Researcher: The target is a ubiquitin-like domain-containing protein from Sapindales: MMAMVHFAITGGEVIPEIEMPMFATILDLKETIEEILDVDVARQTLNFSNQVLTNDQTIGHLNLGPFAALGLVVTPLAGQPKFNILVKYINEEINIRVKETTLVVDLKRKLERRCGILTEKITLHRLSKEMEDDFPLSAYYVCEGSEVDMTTKIEPR

The starting binder is a nanobody: EVQLVESGGGVVQPGGSLRLSCAASGFAVNKKVMYWYRQAAGIERELIASITRKGNTNYVDSVKGRFTISRDNSENTMYLQMNSLRAEDTGLYYCAARIFNRRLVKLIDYWGQGTLVTVSS

Predicted starting complex, target first:
């Protein structure tokens, strides 16, 4: 019998709706999240109904309803180090050093200096989520090796 | 290109053993969550075992203690050791990998062709 469980991950809204086998553990889910976001399993805390989930629990035992969501909290990096991210633009990849606390608008300013596109013309996405200027990169789970998509605003015809 | 090719199926007597192999290409077996499924005639595929990127394993109750999932990273191959086989273990066995596609922003399941295991006297 094959049963898949279907739910959202809350906390930044960057992960689309996810599907996992019923017998999958919370550790399996954290490893899947690591593949998606590049956030180390050790930094991930998942919660449901105000309870922190343990790695050996299974998805099936959570009794998730249709529209269920698990909350993801990522432990901040100690010392707030700089790290590299990859900004993808057209057919180019731009390696940029940032901190988790860097604001999205400040990343856009770095990109303007690097490639000449005006800050106000830059749109950044973490996966499917547009990143908004006044939030830190950590709000979108940006970490070492994260990919961020860059597009440019074009004027209406 | 992601490819999964199973082998090692065959006919075996009850109580016997078989070892299935799943040779992978297009990704490293230790970088993705991988699964074994089986399908008996007239029944939907059943997920029976998984192995995580870090090597943690999980099994359904009907095979726990009899089947062991493992992998060899140097051969880029996942295995299923099946012991104490029973008639009800007869079926087509598939390996699968769940791989995140960044362009589609979606987890995609990839499947092998399957290898047949028949347990009969």
């Amino acid at each position: 019998m094959m049963a898949m469980v279907h739910f959202a991950i809350t906390g930044g809204e960057v992960i689309p709706e996810i599907e996992m086998p019923m017998f999958a553990t919370i550790l399996d889910l954290k490893e899947t999240i690591e593949e998606i976001l590049d956030v180390d399993v050790a930094r991930q805390t998942l919660n449901f109904s105000n309870q922190v989930l343990t790695n050996d629990q299974t998805i099936g035992h959570l009794n998730l309803g249709p529209f269920a969501a698990l909350g993801l909290v990522v432990t901040p990096l100690a010392g707030q180090p700089k790290f590299n991210i990859l900004v993808k633009y057209i057919n180019e990849e731009i390696n940029i050093r940032v901190k988790e606390t860097t604001l999205v608008v400040d990343l856009k300013r770095k990109l303007e200096r690097r490639c000449g596109i005006l800050t106000e013309k830059i749109t950044l996405h973490r996966l499917s989520k547009e990143m908004e200027d006044d939030f830190p990169l950590s709000a979108y789970y940006v970490c070492e090796g994260s990919e961020v998509d860059m597009t440019t605003k074009i004027e209406p015809r | 290109e992601v490819q999964l090719v199973e082998s090692g199926g065959g006919v075996v007597q009850p109580g016997g053993s078989l070892r299935l192999s799943c040779a992978a290409s297009g990704f490293a077996v230790n970088k993705k969550v991988m699964y074994w499924y089986r399908q008996a005639a007239g029944i939907e595929r059943e997920l029976i075992a998984s192995i995580t990127r870090k090597g943690n394993t999980n099994y359904v109750d009907s095979v726990k203690g009899r089947f062991t999932i493992s992998r060899d990273n140097s051969e880029n191959t996942m295995y299923l050791q099946m012991n104490s086989l029973r008639a009800e273990d007869t079926g087509l066995y598939y390996c699968a990998a769940r791989i995140f596609n960044r362009r589609l922003v979606k987890l995609i399941d990839y499947w092998g062709q399957g290898t047949l295991v028949t347990v009969s006297s």

Modeller: All structures and outcomes here are computed predictions, and real binding may differ.

Researcher: Numbering each chain sequentially, if p.Asp109Tyr in the binder's CDR3 were the only change, would binding remain the same?

Modeller: No, it is predicted to increase greatly. Asp109 has no stable contact, whereas tyrosine packs against target Met4, plausibly a better partner for a ring than for a charge. Binder Arg98 also engages target Thr32 and Glu35, while binder Lys32 loses its salt bridge to Glu35. This mutant becomes the parent sequence.

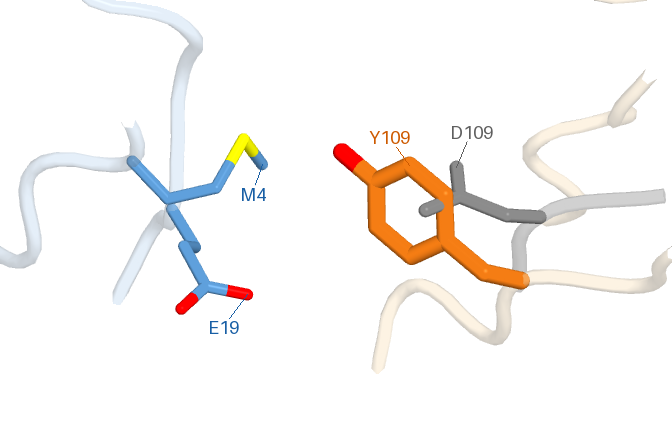
Binder p.Asp109Tyr beside target Met4 and Glu19, with the old side chain gray, the new one orange and target residues blue. Here and below, any dashes link polar atoms that lie close in one sampled model; the discussion ignores those that don't recur across predictions.

Researcher: Explain what p.Lys54Tyr in CDR2, with p.Arg98Asn and p.Tyr109Ile in CDR3, does to binding.

Modeller: It severely impairs predicted binding. The mutant cannot be placed reliably, so its contacts are unknown. It lacks the charges that pair with target Glu34 and Glu35 and the ring against Met4, and any of these losses could matter.

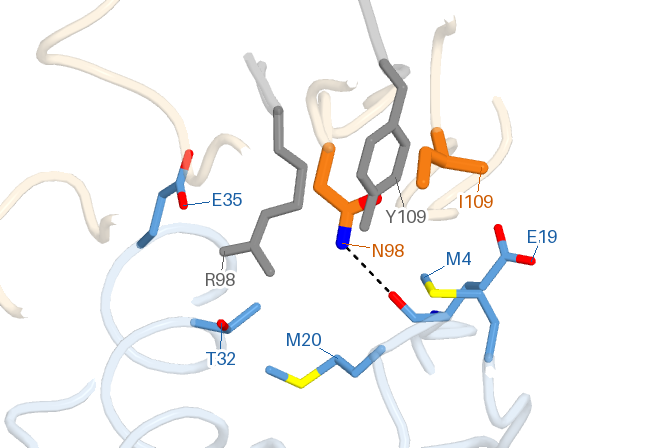
Binder p.Arg98Asn and p.Tyr109Ile near target Met4, Thr32 and Glu35.

Researcher: What is the expected outcome of p.Leu107Phe with p.Tyr109His, both in CDR3?

Modeller: Probably improved binding. Leu107 reaches only Ile36 on the target's helix, while phenylalanine also covers Thr32 and Glu35. His109 merely grazes target Met4 and Glu19, so broader packing at 107 seems the likelier cause. Both mutations enter the parent sequence.

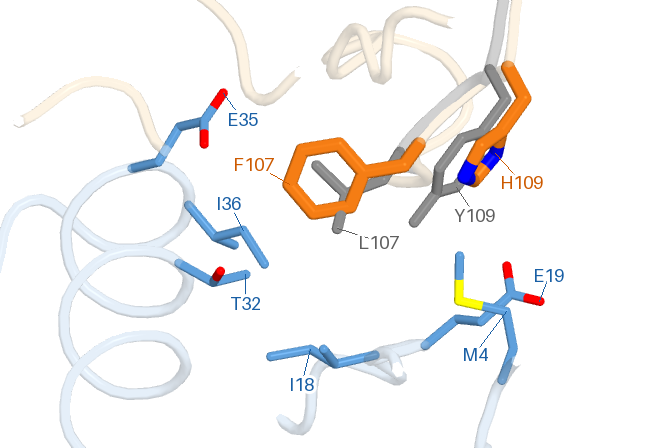
Binder p.Leu107Phe and p.Tyr109His with target Met4, Thr32, Glu35 and Ile36.

Researcher: With p.Ser50Leu in CDR2 and p.Phe107Trp, would binding stay the same?

Modeller: No, it is expected to fall sharply. Leu50 adds target Pro21 to serine's Phe23 contact, and Trp107 keeps phenylalanine's partners. However, binder Arg98 leaves target Thr32 and Glu35 for Glu19, perhaps crowded by the larger ring.

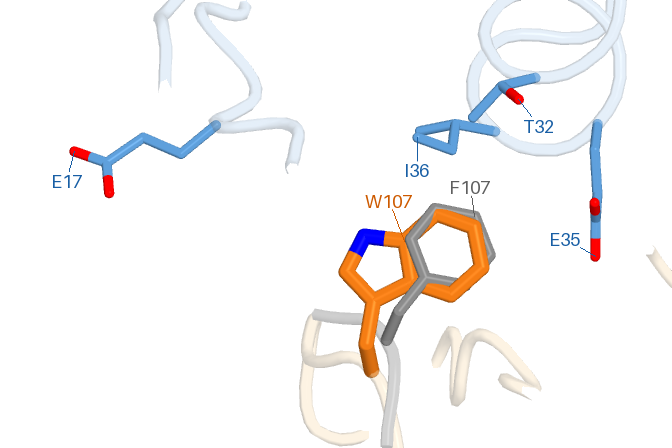
Binder p.Phe107Trp against target Thr32, Glu35 and Ile36.

Researcher: What does p.Asn58Lys in CDR2 do alongside p.Val105Pro and p.His109Tyr in CDR3?

Modeller: Together they leave predicted binding about unchanged, so none is kept. Lys58 turns a hydrogen bond with target Asp28 into a salt bridge, while Pro105 still meets target Leu127 and position 109 stays peripheral. Binder Thr52 and Asn56 lose hydrogen bonds to target Glu31, possibly cancelling any gain.

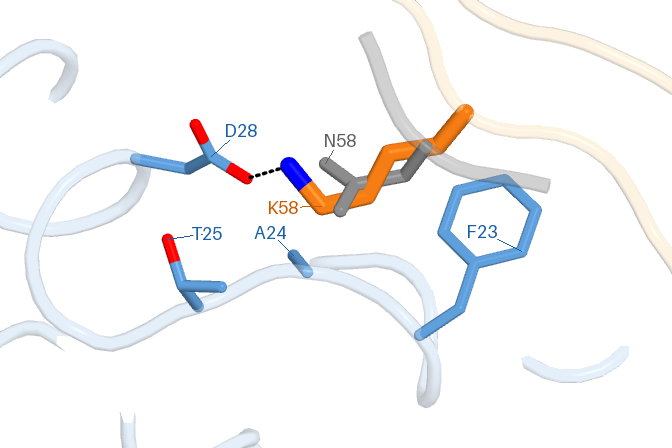
Binder p.Asn58Lys beside target Phe23 and Asp28.

Researcher: What should we expect from p.Lys32His in CDR1?

Modeller: Predicted binding is essentially unchanged. The lysine has no lasting contact in this parent, and histidine only brushes target Glu35. The parent sequence stands.

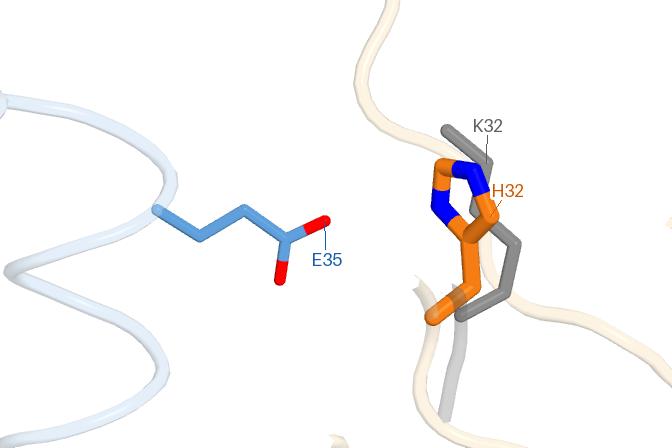
Binder p.Lys32His near target Glu35.

Researcher: If p.Arg98Gln were the only difference from the parent sequence, would binding remain the same?

Modeller: No, modelled binding drops steeply. Arg98 packs against and hydrogen-bonds to target Thr32 and forms a salt bridge with Glu35. The shorter, neutral glutamine bonds to the backbone of target Glu19 instead. Binder Lys32 picks up Glu35, apparently without compensating.

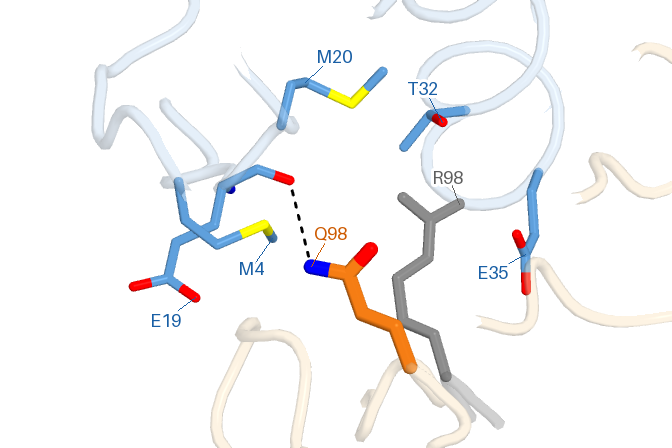
Binder p.Arg98Gln with target Glu19, Thr32 and Glu35.

Researcher: Explain the effect of p.Arg98Lys with p.Arg53Lys and p.Tyr59Phe in CDR2.

Modeller: They greatly impair predicted binding. Both lysines lose the arginines' salt bridges to target Glu35, and Lys98 abandons Thr32 for the Glu19 backbone. Binder position 59 hardly meets target Phe23 either way. Charge alone seems insufficient, perhaps because lysine lacks arginine's broad hydrogen-bonding tip.

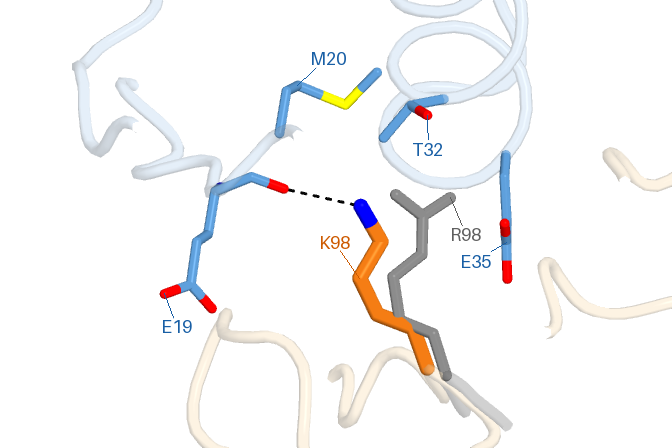
Binder p.Arg98Lys with target Glu19, Thr32 and Glu35.

Researcher: What is the expected outcome of p.Tyr35Trp in CDR1 with p.Ser50Phe?

Modeller: Diminished binding is predicted. Trp35 packs against target Pro21, which tyrosine only skims, and Phe50 extends beyond target Phe23 to Pro21, Ala24 and Asp28. Binder Arg98 loses its packing with target Thr32, but the contacts do not clearly explain the decline.

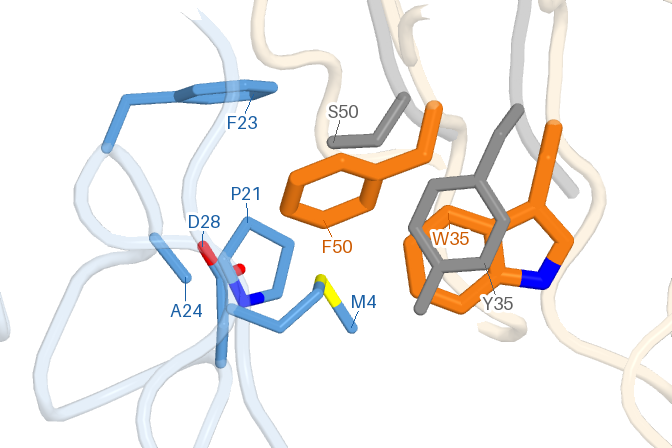
Binder p.Ser50Phe and p.Tyr35Trp beside target Pro21, Phe23, Ala24 and Asp28.

Researcher: Would binding remain the same with p.Lys32His plus the CDR3 mutations p.Asn101Ser and p.His109Tyr?

Modeller: No, it is predicted to increase, and all three join the parent sequence. The contacts offer no clear reason. His32 brushes target Glu35, neither residue at binder position 101 holds a contact, and Tyr109, like histidine, only skims target Met4 and Glu19.

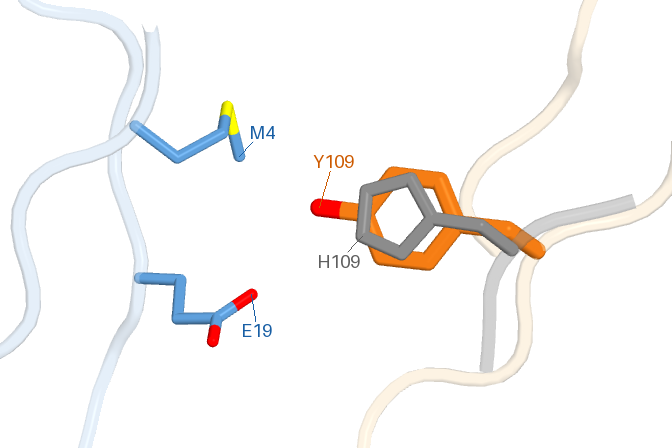
Binder p.His109Tyr near target Met4 and Glu19.

Researcher: What do p.Arg53Lys and p.Arg98Leu do to binding?

Modeller: They impair it in the prediction. Lys53 retains the salt bridge to target Glu35, but leucine cannot make Arg98's polar bonds and lies against target Glu19. The binder shifts, and its Leu47 and Ser50 come off target Phe23.

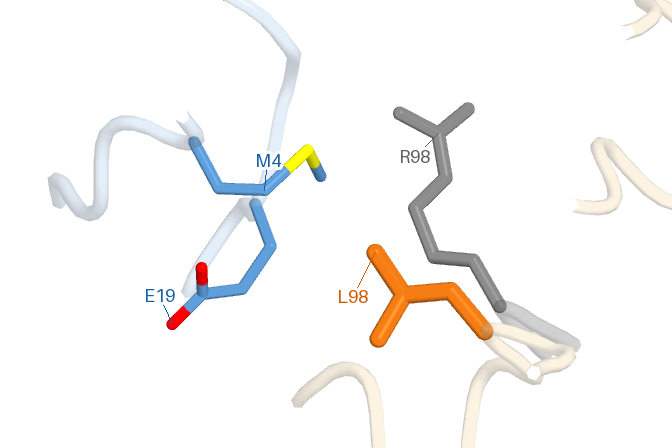
Binder p.Arg98Leu near target Met4 and Glu19, with the old binder overlaid on the new pose.

Researcher: What is expected from p.Asn56Ala in CDR2 with p.Arg98Gln?

Modeller: Much weaker predicted binding, with no dependable placement. Alanine cannot make Asn56's hydrogen bond to target Glu31, and Arg98's hold on the target helix is removed. The glutamine, damaging by itself earlier, may account for much of this.

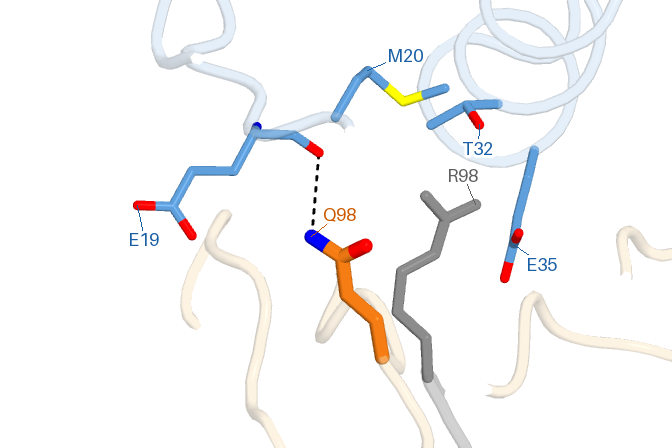
Binder p.Arg98Gln near target Glu19, Met20, Thr32 and Glu35.

Researcher: With p.Thr52Lys and p.Tyr59Met in CDR2 and p.Arg102Tyr in CDR3, would binding hold steady?

Modeller: No, it is expected to decrease greatly, and the mutant's position is too uncertain to assign contacts. In the parent, Thr52 packs against target Asp28 and hydrogen-bonds to Glu31, while Tyr59 is marginal. Binder Arg102 pairs with target Asp38 and bonds to the backbone of Glu35 and Ile36. Disrupting either polar site could be responsible.

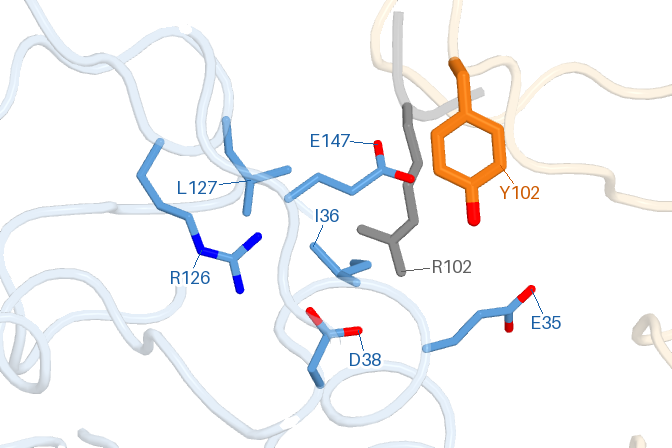
Binder p.Arg102Tyr near target Glu35, Ile36 and Asp38, with the mutant overlaid on the earlier pose.

Researcher: Explain what p.Asn56His does.

Modeller: It leaves modelled binding roughly unchanged and is not carried forward. Histidine trades the hydrogen bond to target Glu31 for one to Asp28, plus packing against Thr25, apparently an even exchange.

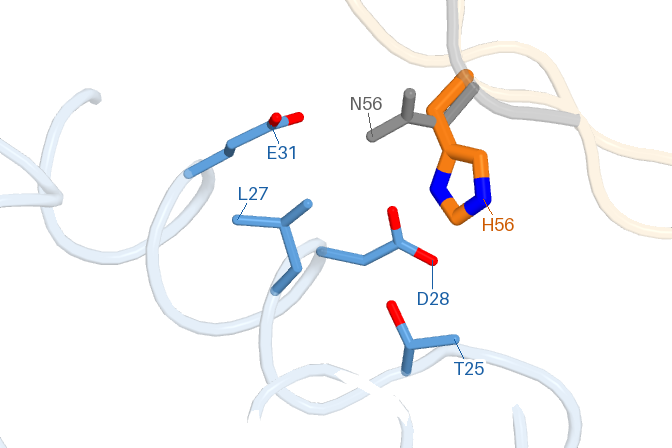
Binder p.Asn56His with target Thr25, Asp28 and Glu31.

Researcher: What is the expected outcome of p.Tyr35Met, p.Arg53Tyr and p.Arg102Lys?

Modeller: Predicted binding is greatly diminished. Met35 loses tyrosine's contact with target Pro21, and Tyr53 exchanges the salt bridge to target Glu35 for contacts with Glu31. Lys102 still pairs with target Asp38 but drops arginine's backbone hydrogen bonds. The blame cannot be assigned to one mutation.

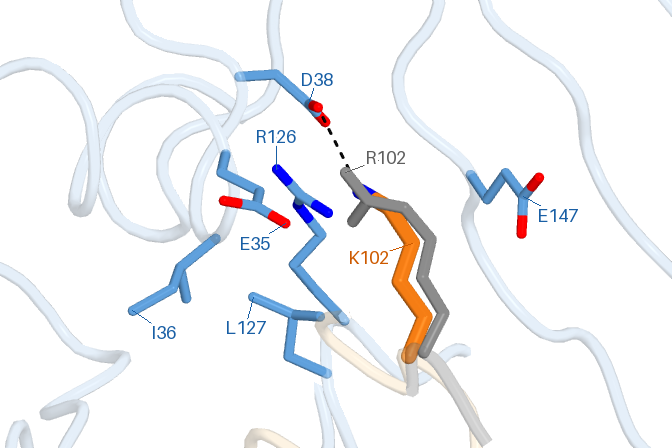
Binder p.Arg102Lys with target Glu35, Ile36, Asp38 and Leu127.

Researcher: If p.Phe107Trp were the only difference, would binding remain the same?

Modeller: No, it is predicted to decrease. Both rings cover target Thr32, Glu35 and Ile36, but with tryptophan, binder Arg53 loses its salt bridge to Glu35. The extra bulk may disturb neighbouring polar contacts.

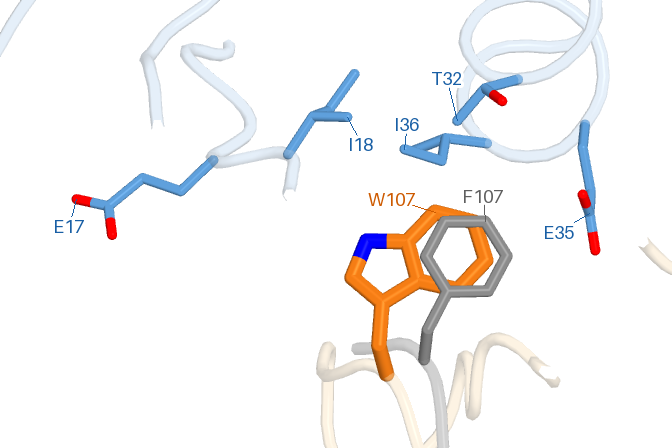
Binder p.Phe107Trp beside target Ile18, Thr32, Glu35 and Ile36.

Researcher: What does p.Asn30Ser in CDR1 do together with p.Phe107Leu?

Modeller: The pair strongly impairs predicted binding. Binder position 30 has no consistent contact either way. Leu107 keeps target Ile36 but gives up Thr32 and Glu35, and binder Arg102 loses its bond to the Glu35 backbone. The missing ring is the likelier cause.

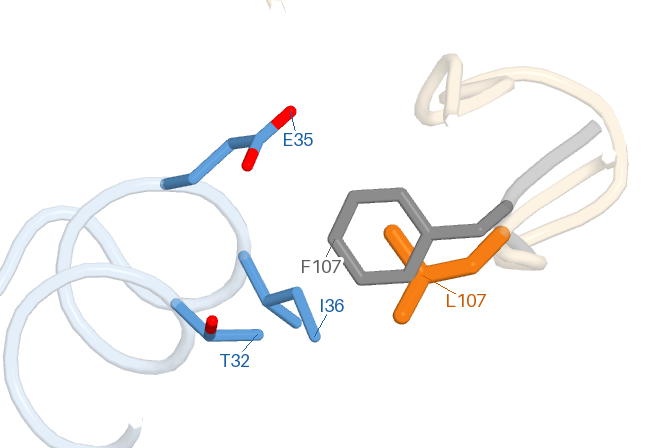
Binder p.Phe107Leu against target Thr32, Glu35 and Ile36.

Researcher: Which mutant ranks best overall?

Modeller: The one carrying p.Lys32His, p.Asn101Ser, p.Leu107Phe and p.Asp109Tyr, which has a confidently modelled interface and far better predicted binding than the start: EVQLVESGGGVVQPGGSLRLSCAASGFAVNKHVMYWYRQAAGIERELIASITRKGNTNYVDSVKGRFTISRDNSENTMYLQMNSLRAEDTGLYYCAARIFSRRLVKFIYYWGQGTLVTVSS

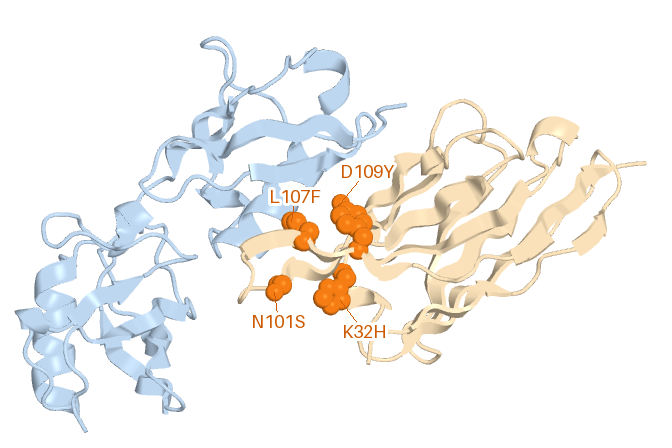
The final complex, with the target pale blue, the binder pale orange and side chains that differ from the start as orange spheres.

Researcher: What does this target want from a binder?

Modeller: The predictions favor positive and hydrogen-bonding side chains along its acidic helix. The clearest case is binder Arg98 on target Thr32 and Glu35, since every mutant replacing it fares worse. Binder Arg53, Lys54 and Arg102 pair with target Glu35, Glu34 and Asp38 respectively, though their importance is inferred from combined mutations. Binder Thr52, Asn56 and Asn58 add hydrogen bonds, with histidine tolerated at 56.

For packing, the predictions favor phenylalanine at binder position 107, tyrosine over aspartate at 109, and keeping Tyr35, Ser50 and framework Leu47 against target Pro21 and Phe23. They argue against tryptophan at 107 and, less directly, against leucine there, bulky residues at 50, and treating lysine as interchangeable with arginine.